# Nanobody design against a Geodermatophilaceae DUF5318 domain-containing protein

Target sequence: MDYSLHRRAVLADVQAGSTGLFEVCDASPYLTRAARYHGQPTDETCPVCRRERLTMVNYVYGEALGHVAGQAKTDAELARMDAMQEEFSVYAVEVCRGCGWNHLDCSYVLGTEPAPGSSPQRGRQRARGRTATEQR

Starting nanobody, numbered sequentially like the target: EVQLVESGGGLVQAGGSLRLFCAASGFTVSDFAMAWLRQAPGKRREWVALIRISGSTNYADSVKDRFTISRDNAKNTVSLQMNSLKPEDTAIYFCARIQFQVVELWGQGTQVTVSS

This is the structural model for those sequences.
Amino acid sequence: MDYSLHRRAVLADVQAGSTGLFEVCDASPYLTRAARYHGQPTDETCPVCRRERLTMVNYVYGEALGHVAGQAKTDAELARMDAMQEEFSVYAVEVCRGCGWNHLDCSYVLGTEPAPGSSPQRGRQRARGRTATEQR
Amino acid sequence: EVQLVESGGGLVQAGGSLRLFCAASGFTVSDFAMAWLRQAPGKRREWVALIRISGSTNYADSVKDRFTISRDNAKNTVSLQMNSLKPEDTAIYFCARIQFQVVELWGQGTQVTVSS
Repeated sequence: MDYSLHRRAVLADVQAGSTGLFEVCDASPYLTRAARYHGQPTDETCPVCRRERLTMVNYVYGEALGHVAGQAKTDAELARMDAMQEEFSVYAVEVCRGCGWNHLDCSYVLGTEPAPGSSPQRGRQRARGRTATEQR
Repeated sequence: EVQLVESGGGLVQAGGSLRLFCAASGFTVSDFAMAWLRQAPGKRREWVALIRISGSTNYADSVKDRFTISRDNAKNTVSLQMNSLKPEDTAIYFCARIQFQVVELWGQGTQVTVSS
């Protein structure tokens, strides 16, 4: 699922002054730590502070995950979890390590097929406003 | 494991009061924006109340001045005081953690039924 329309709406509210900067630059200590230790740097500049490049962090959710649910995972860890064939959701989150801007970029499902051979562009889709679906 | 567990729901007469509780585990509630949502039968889930990291609060117009969201950092809980209850407040109430500008985690919910 792609959240770019929601992201655009949030940023429009910030630009219009109807939402304060500190309300959207609210990355938690957990997310900040995850960005530091599990994050992947990107080429995109933070849309709020415009001084830092964004970091991507992957969070995992699902009943089968138990104590792992709600944890940040690297791409290598996701690949290992995907191979275990227990279904789980991934939330790919953009984070500014400087100002604390953060937003959900996309969500998708892994662990659904034996030996998933499709190239996982981390499951990101160009389709907007759709429920996240794994590539098959 | 990160969890939210709601409690305190039940049957109450119109005009009555009820207090809901949300116990959080696996994280500190004061590090996140926290919210209450509700879903009445056959209706979409709707926002009720929000408490931000700063402690500032917001309410849906339909519950303003009757409901109060608060948090107890020592107990790691969020609560919703509901006064002057109306039959239209009947719903399943969900505690939610807000992260990434979305509802990222919510509990199983607790039923509130307001009889006329």

All structures here are computed, and every statement about binding comes from a prediction, not a measurement.

## CDR1 and the flanks of CDR3

The first candidate, F27W in the nanobody's CDR1, leaves predicted affinity about the same. F27 only grazes target Y30, and the larger tryptophan finds no stable contact as the pose shifts. With so little contact to lose, the position appears to tolerate the bigger ring. The starting design remains the parent.

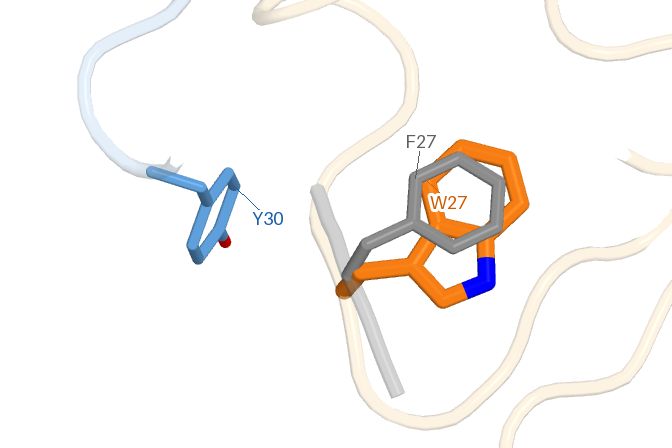
F27W beside target Y30, with the old side chain in gray, the new one in orange and target residues in blue. These views use one predicted model apiece and draw its polar contacts as dashes; the text goes by what most predictions agree on, which may be fewer bonds.

F27L+D31L, both in CDR1, is predicted to bind worse. In the parent, F27 brushes target Y30, while D31 rests against target P29 and Y30 in a helix. The double mutant cannot be placed reliably, so its contacts are unknown. Losing the ring at 27 or the polar group at 31 could be responsible, and the two cannot be separated. Neither mutation is kept.

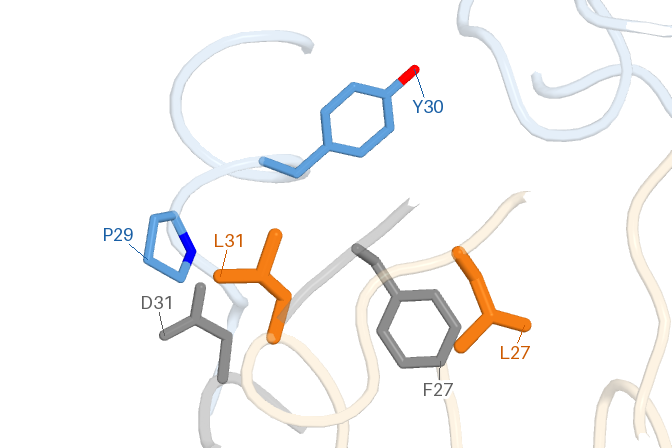
F27L+D31L with target P29 and Y30.

Q99H+E104W, in CDR3, gives a predicted loss. Nanobody Q99 lightly touches target S28, L31 and N102, and nanobody E104 lies against target Y61 and hydrogen bonds to it. Tryptophan cannot accept a hydrogen bond as a carboxylate does, and histidine is stiffer than glutamine. Either change might matter, but no dependable pose emerges to show which. The parent is unchanged.

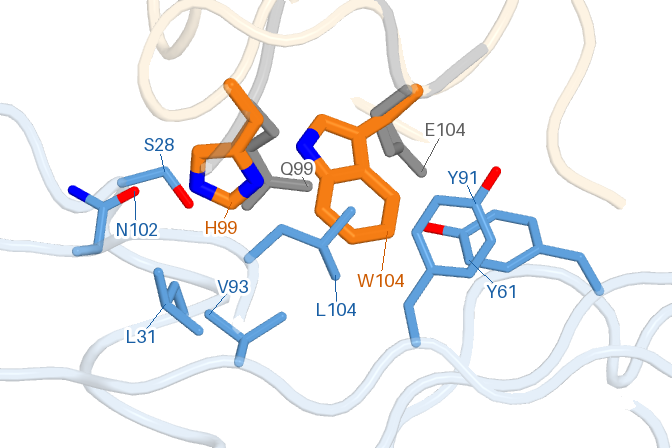
Q99H+E104W overlaid on the parent's pose, with target residues including S28, L31, Y61 and N102.

With D31Q, predicted binding is essentially level. The pose moves, and glutamine keeps the contact with target P29 but not the one with Y30. This suggests that the aspartate's negative charge contributes little, and that a longer polar side chain offers no advantage. D31 stays in the parent.

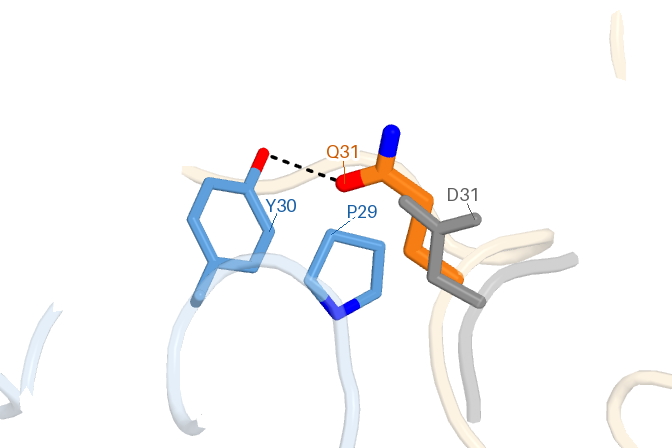
D31Q next to target P29 and Y30.

F32L, one position along CDR1, is predicted to impair binding. F32 sits against target S28 and Y30, whereas the leucine variant has no trustworthy placement. Leucine is still hydrophobic, so the likely explanation is that this spot beside a tyrosine needs the broad, flat face of a ring. F32 is retained.

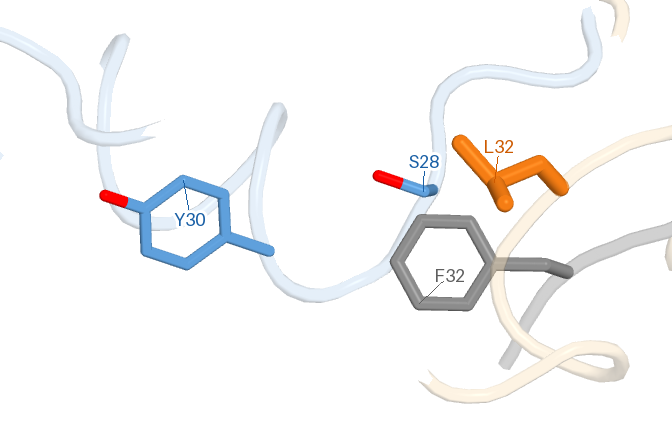
F32L with target S28 and Y30.

D31Y is predicted to bind more tightly. Tyrosine meets the same target residues as aspartate, P29 and Y30, but an aromatic ring is generally a better partner for proline and tyrosine rings than a small charged group. That would also fit the lack of benefit from glutamine.

The pose shifts too, so the gain may not be purely local. Nanobody F100 loses contact with target Y91, and nanobody Q101 loses its hydrogen bonds to target D26 and the backbone of V24. This candidate becomes the parent.

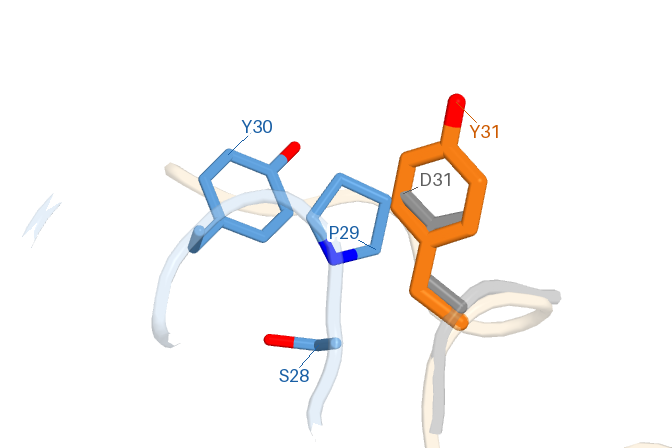
D31Y with target S28, P29 and Y30.

## CDR3 and the target's strands

E104L brings a large predicted loss. In the parent, nanobody E104 hydrogen bonds to target Y61 and lies against both Y61 and Y91. Leucine could offer nonpolar contact but no side-chain hydrogen bond, and the model no longer settles on a pose. Together with the earlier candidate containing E104W, this suggests that the tyrosine hydroxyl needs a polar partner. E104 stays.

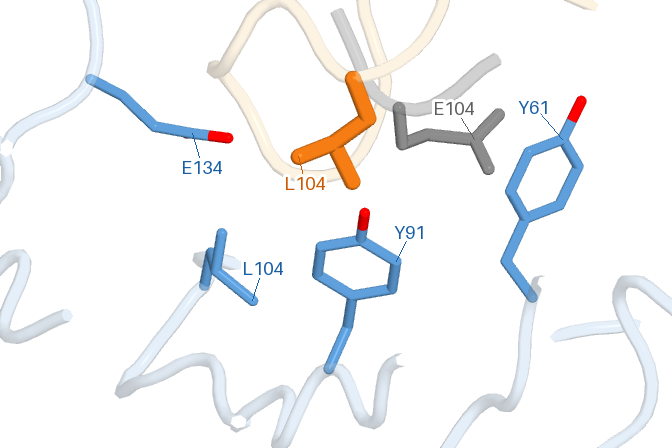
Nanobody E104L with target residues including Y61 and Y91.

Predicted affinity is much lower with F100N. Nanobody F100 nestles among target L31, Y59, V93, H103 and L104, a largely hydrophobic and aromatic patch formed mostly by strands. Its backbone also hydrogen bonds to target N102 and to the backbone of target L104. Asparagine is small and polar, and probably cannot fill the space that holds this part of the loop in place. The variant yields no reliable complex and is dropped.

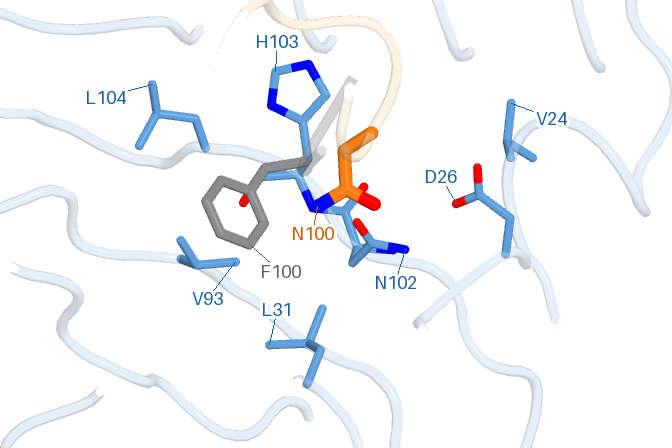
F100N superimposed on the parent's pose, with target residues including L31, V93, N102, H103 and L104.

F100H+V102P is predicted to bind far worse. It alters both the nanobody's F100 site and its neighbor V102, which leans on target L104. Histidine keeps a ring, though a smaller and more polar one, while proline restricts the backbone close to the hydrogen bonds made at position 100. With the pose uncertain and both mutations present, neither can be singled out. The parent stands.

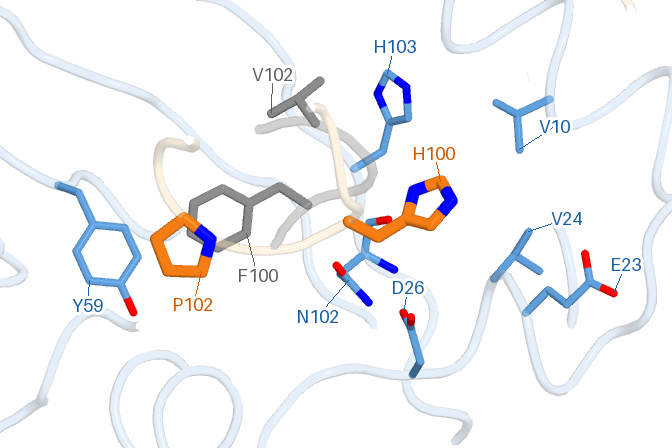
Nanobody F100H+V102P with target residues including Y59, N102 and H103.

F100L is predicted to weaken binding sharply. Leucine preserves hydrophobicity but lacks the length and flat surface with which phenylalanine spans target L31, Y59, V93, H103 and L104. Its own contacts cannot be assigned with confidence. Nonpolar character alone seems insufficient here, and the mutation is discarded.

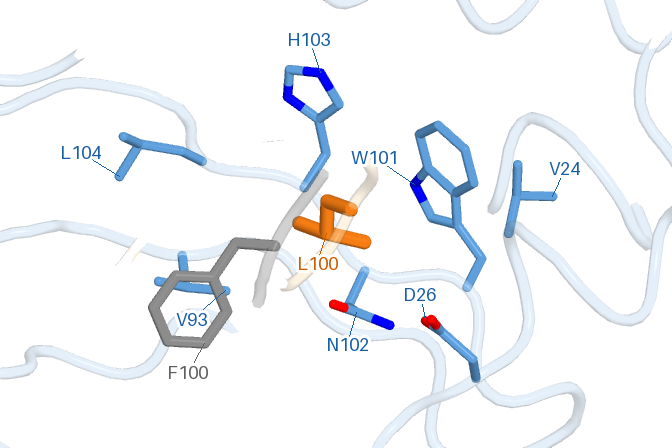
F100L laid over the parent's pose, with target residues including V93, N102, H103 and L104.

F100I is also predicted to bind much more weakly, again without a credible pose. Isoleucine branches near the backbone and reaches less far than the ring it replaces. Every substitution tried at this position is smaller than phenylalanine, consistent with a site that needs a full-sized aromatic side chain. The backbone hydrogen bonds may depend on that fit as well. F100 remains.

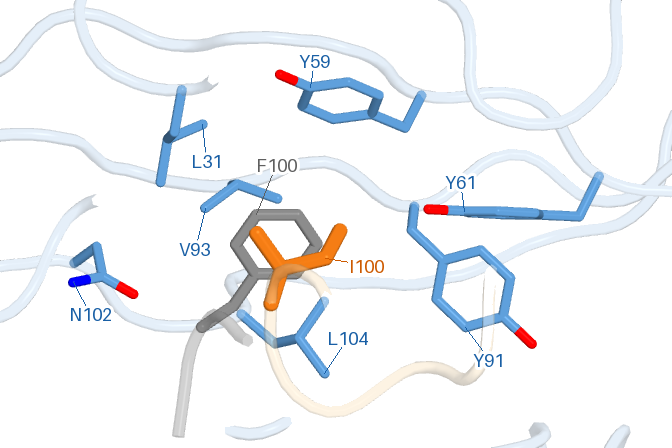
F100I among target residues including L31, Y59, V93 and L104.

V102I produces a predicted gain. Nanobody V102 contacts target L104, and isoleucine keeps that contact while also reaching target Y91. It has the same branching as valine with one more carbon, which plausibly extends the hydrophobic contact without straining the loop. The pose adjusts, and nanobody E104 gives up its own contact with Y91. The new parent carries D31Y+V102I.

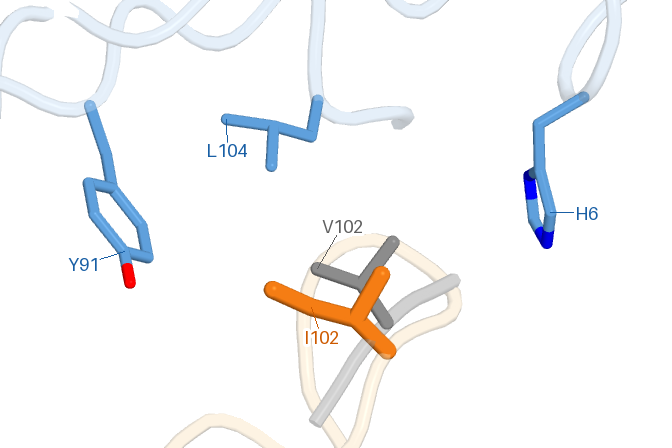
Nanobody V102I with target H6, Y91 and L104.

Q99F is predicted to impair binding severely. Nanobody Q99 makes only glancing contact with target S28 and L31, yet the phenylalanine variant cannot be positioned with confidence. Those light contacts do not explain so large an effect. A rigid ring may crowd the interface or disturb CDR3, which would also fit the earlier loss with Q99H+E104W. Q99 is kept.

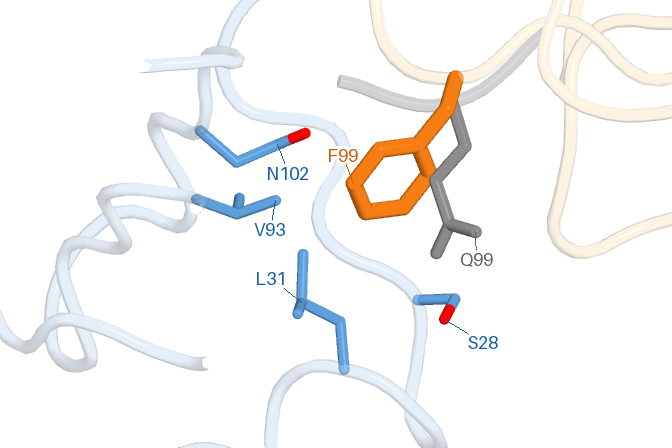
Q99F overlaid on the parent's pose, with target S28, L31, V93 and N102.

## The CDR loops and the target's helices

F27W+S54R, spanning CDR1 and CDR2, is predicted to improve binding. In this parent, F27 rests against target Y30, and tryptophan maintains that contact. Nanobody S54 has no persistent partner, whereas arginine reaches target F22. Its long chain and flat, charged tip are well suited to lying against an aromatic ring.

The new contact makes S54R an appealing explanation, particularly as F27W alone made no clear difference earlier. That comparison used a different parent, however, and S54R is never tried alone, so the gain belongs to the pair. Both mutations are carried forward.

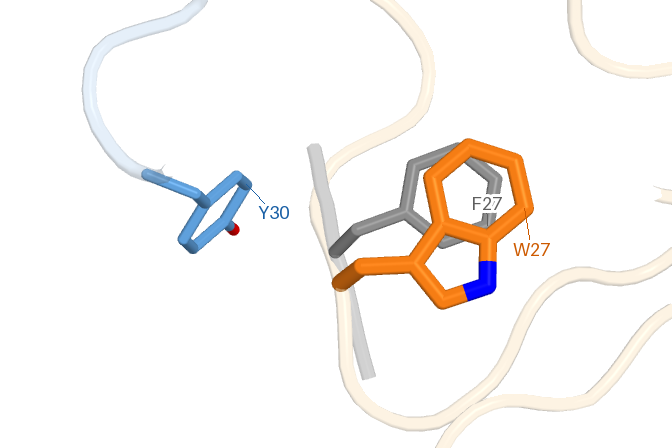
The F27W mutation of this candidate, with target Y30.

Q101A, in CDR3, leads to a steep predicted loss. Nanobody Q101 lies against target V24 and H103, linking a helix to a strand, and the alanine variant has no well-defined pose. Because the glutamine's original hydrogen bonds disappeared with D31Y, the loss probably reflects the missing bulk of its side chain. The parent keeps Q101.

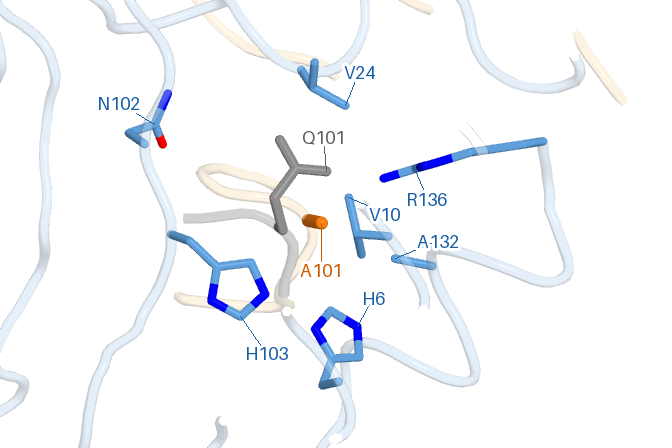
Q101A superimposed on the parent's pose, with target residues including V24, N102 and H103.

## The resulting complex

The best design is F27W+D31Y+S54R+V102I. It is predicted to bind far better than the starting nanobody, although confidence in its modelled interface is only moderate.

Final sequence: EVQLVESGGGLVQAGGSLRLFCAASGWTVSYFAMAWLRQAPGKRREWVALIRIRGSTNYADSVKDRFTISRDNAKNTVSLQMNSLKPEDTAIYFCARIQFQIVELWGQGTQVTVSS

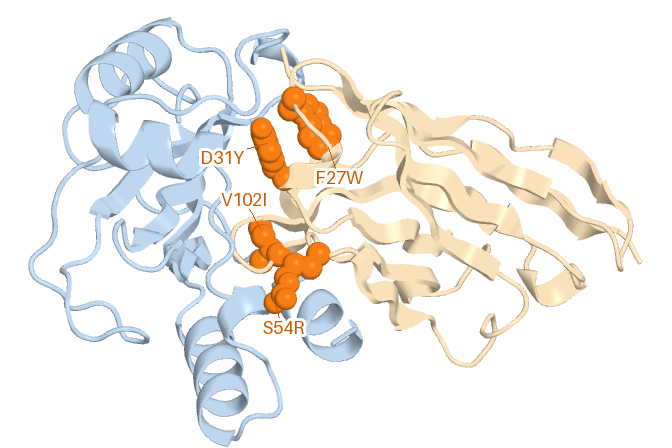
The whole final complex, with the target in pale blue, the nanobody in pale orange and the mutated side chains as orange spheres.

## What the target wants from a binder

The predictions favor an interface centered on CDR3. Nanobody F100 supplies an aromatic ring to the patch around target L31, Y59 and V93, along with backbone hydrogen bonds to target N102 and L104. Beside it, the favored residues are glutamine at 101 against target V24 and H103, isoleucine at 102 against target Y91 and L104, and glutamate at 104 as a hydrogen-bond partner for target Y61.

Around target S28, P29 and Y30, the predictions favor aromatic side chains in CDR1: tyrosine at 31, phenylalanine at 32, and tryptophan or phenylalanine at 27. In CDR2, the final model has R52 forming a salt bridge with target E23 and R54 lying against target F22, though neither is tested on its own.

The changes to avoid, on these predictions, are smaller or non-aromatic replacements for nanobody F100 and F32, trimming Q101 to alanine, a hydrophobic residue in place of E104, and a bulky ring at 99. Proline at 102 and leucine at 27 or 31 are also suspect, but appear only in double mutants.